Side-chain substitutions in a minibinder for L(+)-tartrate dehydratase subunit beta

The target was L(+)-tartrate dehydratase subunit beta from Escherichia coli.

Target sequence: MKKILTTPIKAEDLQDIRVGDVIYLTGTLVTCRDVCHRRLIELKRPIPYDLNGKAIFHAGPIVRKNGDKWEMVSVGPTTSMRMESFEREFIEQTGVKLVVGKGGMGPLTEEGCQKFKALHVIFPAGCAVLAATQVEEIEEVHWTELGMPESLWVCRVKEFGPLIVSIDTHGNNLIAENKKLFAERRDPIVEEICEHVHYIK

Starting binder sequence: SRRARLVRYAIVQVAQDAKQDMDYYGDDGAEEAAEIAIENAFELKMLMKYTDDRELRRIIRALERRVEGESDPRKRRLIMRRYARRLMEEVLQ

Predicted complex (target, then binder):
């Protein structure tokens, strides 16, 4: 059975989710990586969008203008561990409930997810071509002066995933504790996608 | 074709991220960088299946062999950094 989280996400929605689970996201996903984290946490610049109950994606997308609208050309995850030193505070200050990225995260993010009830999830390697197809619309953009990959792209997504839970709300960390289980969950998904991928139109 | 262009963009994104990873981790983070290099090489291998570009495929295969054949984390980091730059140059030029 496919597990779908819909924004706004509440803490109780995450209570029964555990590391190794595969989930999907419907609703709001905002790209936010290195510079966004630094601006909020180091430079004390408020994020000009309400992230409470929503999701961020550690990603630097490629976007183009198509008429009056933005089109997501490519949006694959960036390495989450680069944000480790910021993520506990980021989760606390923004109220974000889902942090999507690539690879594992460390003890500060574990603490943030447990204390403030959020998940870190991994968009598996090899699935990147699907990510852009799951973006229904780019609704807003903020901090455009940071350039395309570092701007905040506010996206509406439908069944965005697959997302493998790497840190749950109970202090468990899949990558830190069981890389074998992560591979066991990732590999079949990647193989199926590689065999049956629908290309982007 | 459109599909071929989108796959090239995905390859550039992975290469850019990989280079940023290798630059982010210094000598103290070589073990983490080395593990990340394996993941990035795997992702590029998967993306390679969607392109007929012989030069990109050659570069990605060489990267895979070099990363898998290198046990020293510091050297693996440098290999990944070098090949990421090579991929960006190939696609963007």
């Amino acid at each position: 059975m496919k597990k779908i989280l819909t924004t706004p996400i509440k803490a109780e929605d995450l209570q029964d989710i555990r590391v190794g689970d595969v989930i999907y996201l419907t609703g709001t996903l905002v790209t936010c990586r290195d510079v966004c984290h630094r601006r909020l946490i180091e430079l004390k610049r408020p994020i000009p969008y309400d992230l409470n109950g929503k999701a961020i994606f550690h990603a630097g997308p490629i976007v183009r203008k198509n008429g009056d609208k933005w089109e997501m050309v490519s949006v694959g995850p960036t390495t989450s561990m680069r944000m480790e030193s910021f993520e506990r505070e980021f989760i606390e200050q923004t109220g974000v409930k889902l942090v999507v990225g690539k690879g594992g995260m460390g003890p500060l993010t574990e603490e943030g997810c447990q204390k403030f009830k959020a998940l870190h999830v991994i968009f598996p390697a090899g699935c990147a071509v699907l990510a852009a197809t799951q973006v229904e619309e780019i609704e807003e953009v903020h901090w455009t002066e940071l350039g395309m990959p570092e701007s905040l792209w506010v996206c509406r997504v439908k069944e965005f995933g697959p997302l493998i839970v790497s840190i749950d709300t109970h202090g468990n960390n899949l990558i830190a504790e069981n890389k074998k289980l992560f591979a066991e969950r990732r590999d079949p998904i990647v193989e199926e996608i590689c065999e049956h991928v629908h290309y982007i139109k | 074709s459109r599909r071929a262009r989108l796959v090239r963009y995905a390859i550039v994104q992975v290469a850019q991220d990989a280079k940023q990873d290798m630059d982010y981790y210094g000598d103290d983070g070589a073990e983490e960088a080395a593990e990340i290099a394996i993941e990035n090489a795997f992702e590029l291998k998967m993306l390679m299946k969607y392109t007929d570009d012989r030069e990109l495929r050659r570069i990605i295969r060489a990267l895979e062999r070099r990363v898998e054949g290198e046990s020293d984390p510091r050297k693996r980091r440098l290999i990944m950094r070098r090949y990421a730059r090579r991929l960006m140059e190939e696609v963007l030029q």

All structures and binding effects described here were predicted by computation, and none was measured.

1. The substitutions p.Arg3Tyr and p.Leu6Arg, early in the binder's first helix, seemed to enhance predicted affinity over the starting design. Arg3 had lacked a stable partner, whereas Tyr3 lay against target Tyr199. Position 6 exchanged hydrophobic contacts with target Val73 and Ile200 for packing against Thr133. Either change could have been responsible, and the double mutant became the parent, the design on which further substitutions were made.

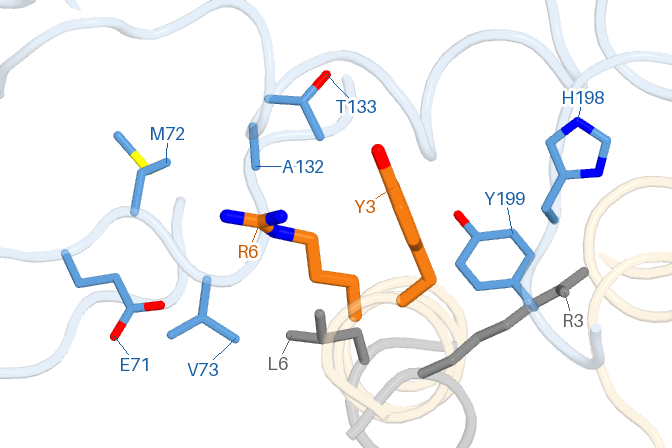
The p.Arg3Tyr and p.Leu6Arg sites with target Val73, Thr133 and Tyr199, showing old side chains in gray, new ones in orange and target residues in blue. Each close-up shows one of several predicted models, with close polar atoms joined by dashes; a bond that most other predictions lack is treated as absent in the text.

2. The binder was modified through p.Arg5Glu in the first helix and p.Asp52Arg in a loop, and its predicted affinity held about steady. Glu5 replaced a like-charge encounter with target Arg64 by a salt bridge, while Arg52 lost the contact that aspartate had made with target Ile200. The effects may have cancelled, or both may have been small. The parent was retained.

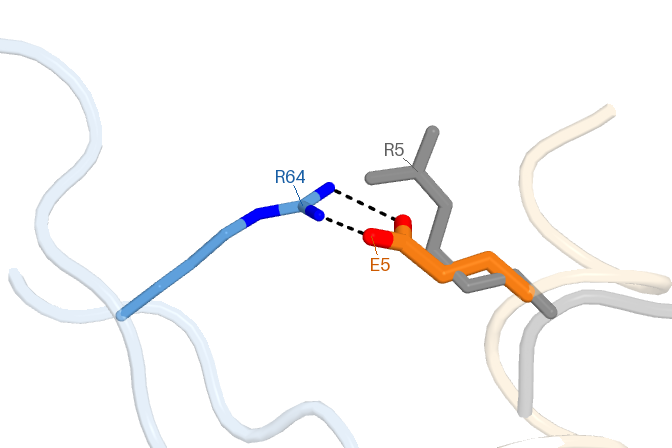
The p.Arg5Glu substitution beside target Arg64.

3. When p.Asp21Trp and p.Tyr24Gln were modeled in the first helix, the complex was greatly destabilized. In the parent, Asp21 had formed a hydrogen bond with target Thr79 and a salt bridge with target Arg82, against which binder Tyr24 also rested. The mutant could not be placed reliably on the target and was dropped. Exchanging a small, paired carboxylate for a bulky indole was a plausible cause, although its effect could not be separated from the loss of the tyrosine.

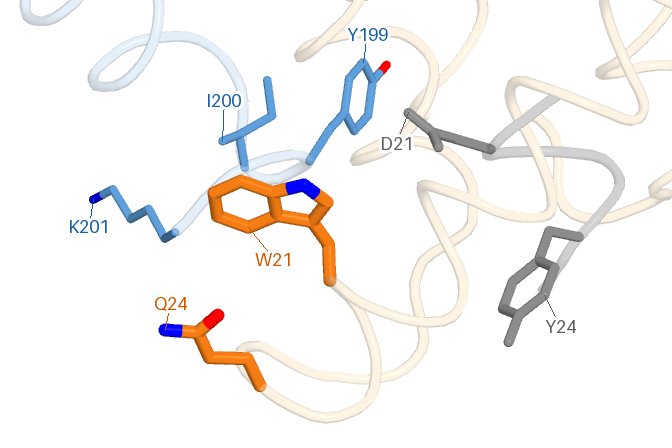
The p.Asp21Trp and p.Tyr24Gln sites with target Tyr199, Ile200 and Lys201, the parent superposed on the mutant.

4. According to the prediction, the reversion p.Tyr3Arg bound the target much as the parent did. The restored arginine gave up the ring's contact with target Tyr199 but lay against Val197 and hydrogen-bonded to His198. Position 3 thus accepted either side chain, which implied that binder Arg6 had supplied most of the gain in mutant 1. Tyr3 stayed in the parent.

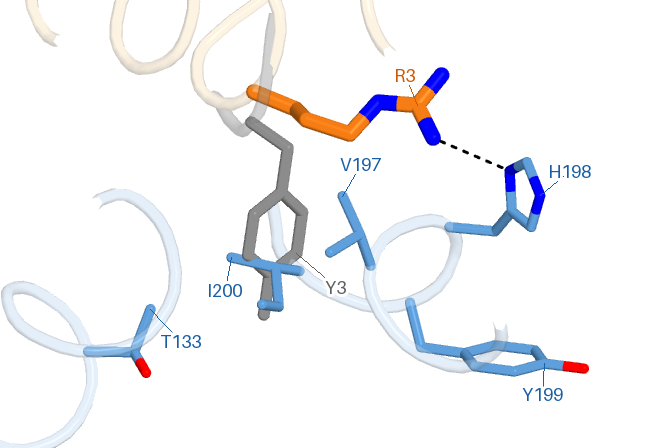
The p.Tyr3Arg substitution with target Val197, His198 and Tyr199.

5. Together, p.Tyr50Gln in the second helix and p.Asp52Arg in the adjoining loop appeared to raise computed affinity. Tyr50 had contacted target Val129, Cys194, Val197 and Tyr199. The slimmer glutamine kept Cys194 and Val197 and added a hydrogen bond to the backbone of target Gly126. Arg52 again found no lasting partner, making the glutamine the likelier contributor, though this pair alone could not establish that. Both substitutions were carried forward.

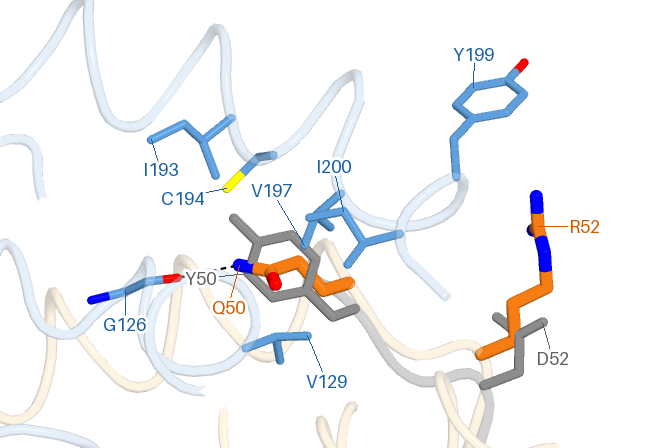
The p.Tyr50Gln and p.Asp52Arg sites with target Gly126, Cys194, Val197 and Ile200.

6. With p.Val12Tyr, the first helix was modified again, and predicted affinity rose. Valine had made no consistent contact, and the larger tyrosine only grazed target Ile62. Elsewhere, binder Lys49 came to rest against target Cys194. These modest changes did not clearly explain the gain, but Tyr12 joined the parent.

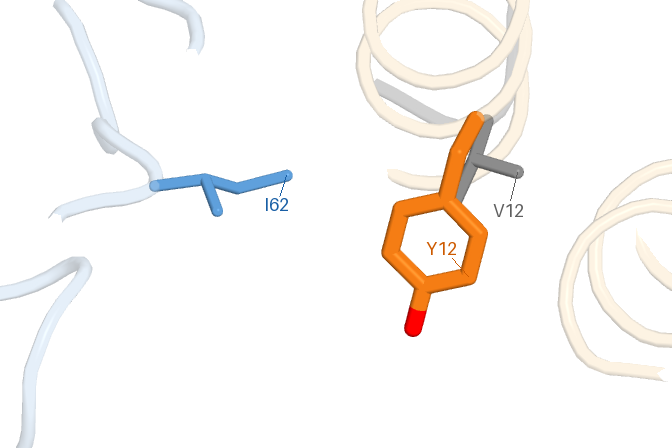
The p.Val12Tyr substitution beside target Ile62.

7. Modeling p.Arg2Tyr with p.Asp17Tyr, both in the first helix, left the complex severely destabilized. Arg2 had merely brushed target Glu71. Asp17, by contrast, had lain against target Thr78, hydrogen-bonded to the backbone and side chain of Thr79, and formed salt bridges with Arg82 and Lys102. No dependable binding arrangement emerged, probably because a neutral ring could not replace the carboxylate in that network, although neither substitution was tested alone. Neither was kept.

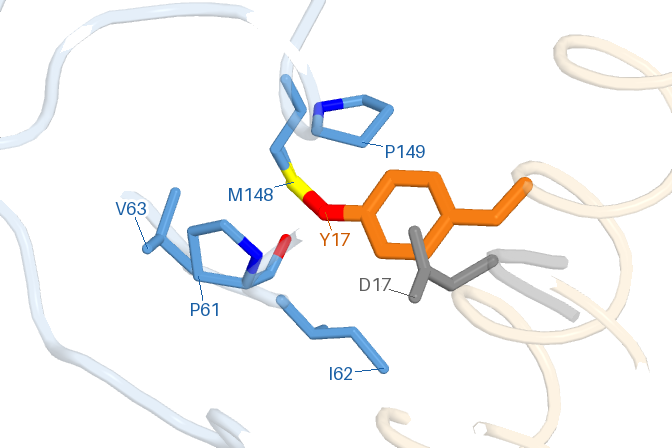
The p.Asp17Tyr site with target Pro61, Ile62 and Met148, the parent superposed on the mutant.

8. The p.Gln20Glu mutant was predicted to bind less well than the parent. This first-helix glutamine had hydrogen-bonded to target Arg33 and leaned on Arg82, and glutamate formed salt bridges with both. The new pairs may not have repaid the cost of stripping water from another carboxylate near binder Asp17 and Asp21. Binder Gln13 also shifted its packing from target Ile62 to Val75 and Gly76. Gln20 was retained.

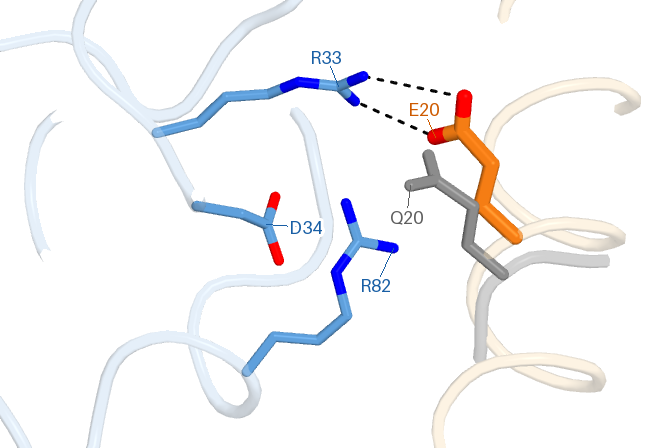
The p.Gln20Glu substitution with target Arg33, Asp34 and Arg82.

9. The first-helix substitution p.Ala10Met seemed to leave predicted affinity intact. Alanine had scarcely reached target Ser74, Ala128 and Val129, whereas methionine fitted against Gly76, Ala128 and Val129. Binder Gln13, however, lost its hydrogen bond to the backbone of target Gly76, which may have offset the added packing. The parent kept Ala10.

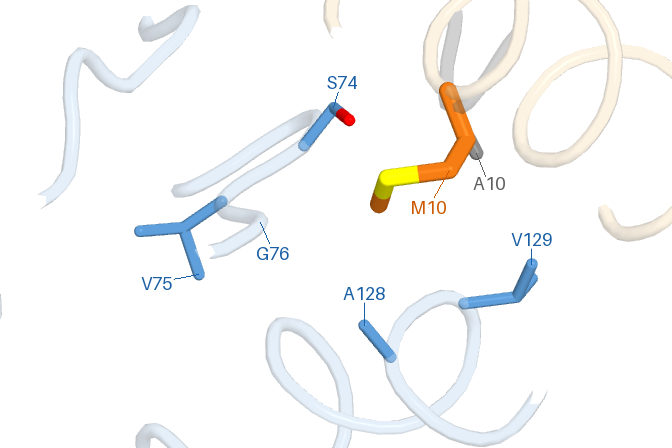
The p.Ala10Met substitution with target Gly76, Ala128 and Val129.

10. Through p.Tyr9Met and p.Phe42Glu, each of the first two helices gave up an aromatic ring, and computed affinity fell. Met9 preserved the tyrosine's contacts with target Ile62 and Val73. Glu42, despite its complementary charge, hardly met target Arg186, against which phenylalanine had packed, and binder Glu39 lost its salt bridge to that arginine. The contacts pointed toward position 42 without excluding a cost at position 9. The mutant was set aside.

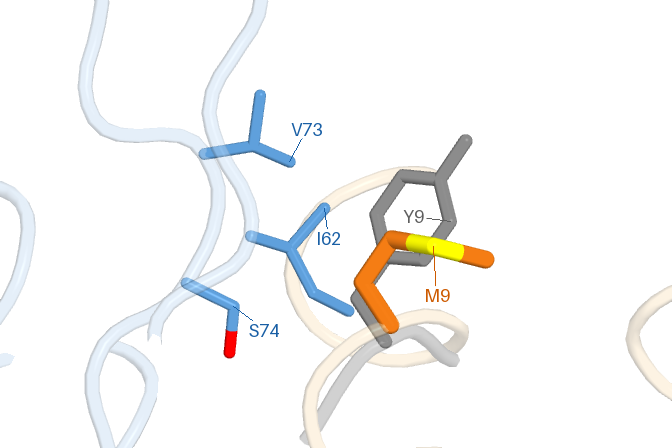
The p.Tyr9Met substitution with target Ile62, Val73 and Ser74.

11. When p.Tyr24Glu was modeled, the complex was destabilized. Glutamate still lay against target Arg82, as tyrosine had, but it brought a negative charge close to target Asp34. That repulsion, the loss of a broad ring beside the arginine, or both could have accounted for the result. Tyr24 remained in the parent.

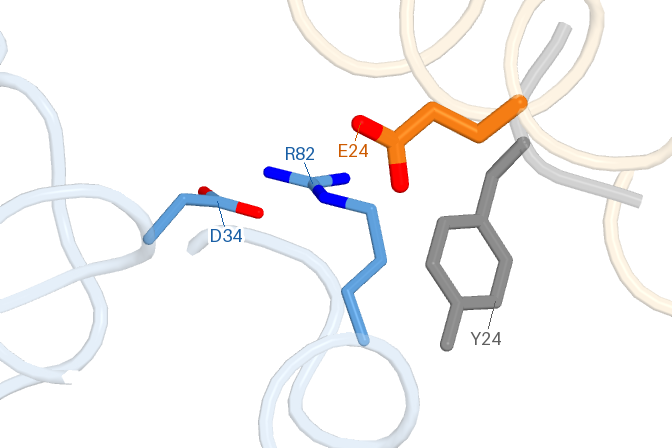
The p.Tyr24Glu substitution with target Asp34 and Arg82.

12. According to the prediction, the mutant carrying p.Tyr24Ala and p.Gln50Trp bound far worse than the parent. Alanine kept only a glancing contact with target Arg82. Tryptophan packed against target Val129, Ile193 and Val197 but lacked the glutamine's hydrogen bond to Gly126. A cost from removing the ring at position 24 would have agreed with mutant 11, though the share of each substitution was unresolved. Both were discarded.

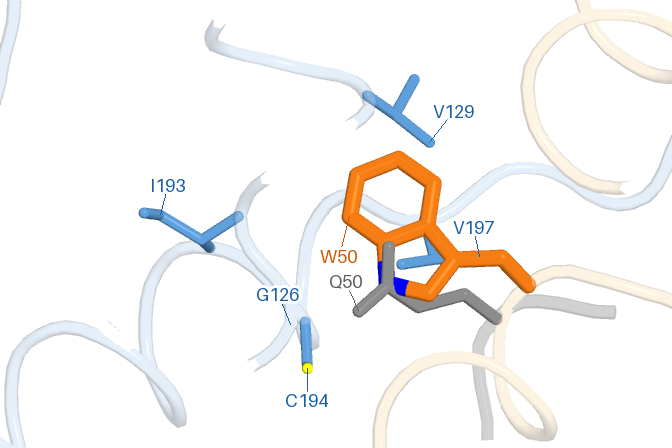
The p.Gln50Trp substitution with target Gly126, Val129, Ile193 and Val197.

13. In the second helix, p.Glu43Met and p.Gln50Asn seemed to diminish predicted affinity sharply. Glu43 had paired with target Lys102 and rested against Ala125, while Gln50 had reached the backbone of target Gly126. Methionine removed the charge, and asparagine shortened the amide's reach by one methylene group. Either could have mattered, but the mutant's placement was too uncertain for new contacts to be assigned. The parent was unchanged.

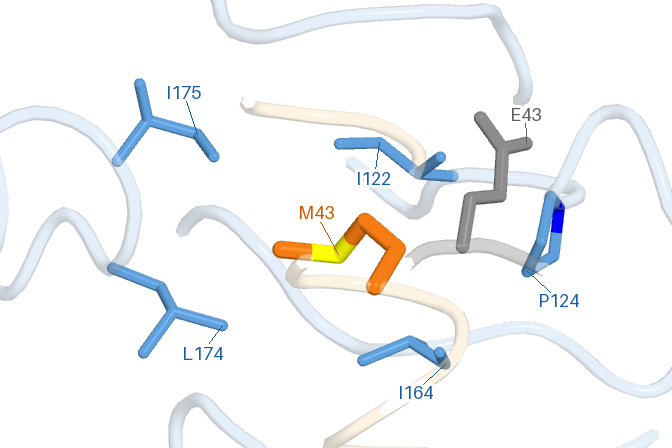
The p.Glu43Met site with target Ile122, Pro124 and Ile164, the parent superposed on the mutant.

14. The binder regained an original residue through p.Gln50Tyr, and its predicted affinity declined. Tyrosine contacted target Cys194, Val197 and Tyr199 and hydrogen-bonded to the backbone of Cys194 instead of Gly126. Because binder Arg52 stayed in place, this comparison isolated position 50 and supported glutamine as the source of the gain in mutant 5. Reaching target Gly126 apparently mattered more than aromatic bulk, and Gln50 was kept.

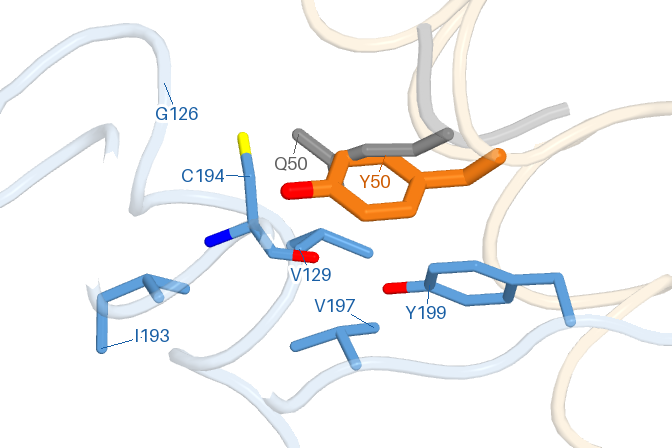
The p.Gln50Tyr substitution with target Gly126, Cys194, Val197 and Tyr199.

15. When p.Ile36Leu was modeled in the second helix, the complex was stabilized. Isoleucine had made no persistent target contact in the parent, whereas leucine settled against target Thr79, the residue also held by binder Asp17 and Asp21. Moving the side-chain branch farther from the backbone may have improved the fit, and leucine's greater helix propensity may also have helped. The substitution was carried forward.

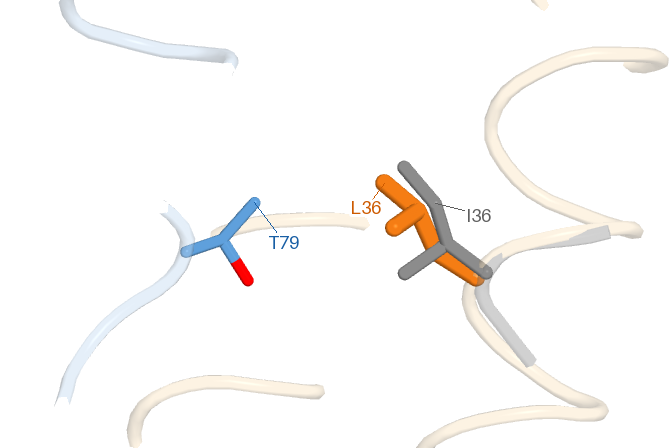
The p.Ile36Leu substitution beside target Thr79.

Mutant 15 was the best design overall. It combined p.Arg3Tyr, p.Leu6Arg, p.Val12Tyr, p.Ile36Leu, p.Tyr50Gln and p.Asp52Arg, had a confidently modeled interface, and was predicted to bind far better than the starting design.

Final binder sequence: SRYARRVRYAIYQVAQDAKQDMDYYGDDGAEEAAELAIENAFELKMLMKQTRDRELRRIIRALERRVEGESDPRKRRLIMRRYARRLMEEVLQ

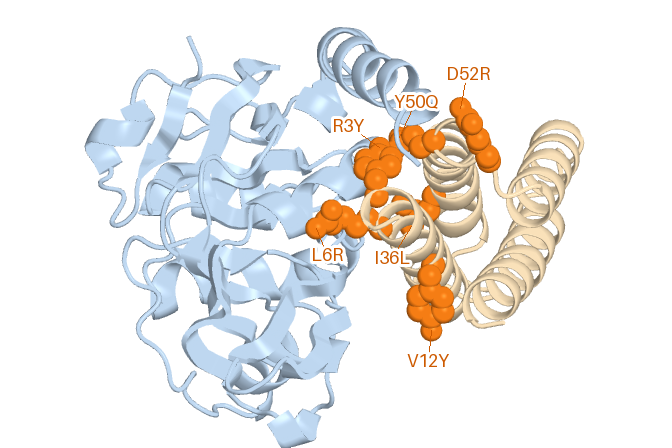
The whole final complex, with the target in pale blue, the binder in pale orange and side chains that differ from the start as orange spheres.

In the binder's first helix, the predictions favored a polar core, with the short carboxylates of Asp17 and Asp21 engaging target Thr79 and Arg82, and Asp17 also reaching target Lys102. Beside them, a neutral amide at binder position 20 and an aromatic ring at 24 were preferred. Binder Gln13, never varied, hydrogen-bonded to the target backbone at Gly60, Ser74 and Gly76, while binder Tyr9 covered target Ile62 and Val73. Arginine was favored at position 6, against target Val129 and Thr133, as was tyrosine at 12, for unclear reasons. Positions 3 and 10 tolerated the alternatives tried.

In the second helix, the predictions favored leucine at position 36 against target Thr79, and glutamine at 50, long enough to reach the target's Gly126 backbone. The best design also retained Glu39, Phe42 and Glu43, all of which met target Arg186 in its model.

The predictions argued against glutamate at binder positions 20 and 24 and aromatic bulk at 50. On the less certain evidence of double mutants, they also disfavored removing the acids at 17, 21 and 43 or the rings at 9 and 42. An added salt bridge or a larger packing surface was not in itself enough to improve predicted binding to this target.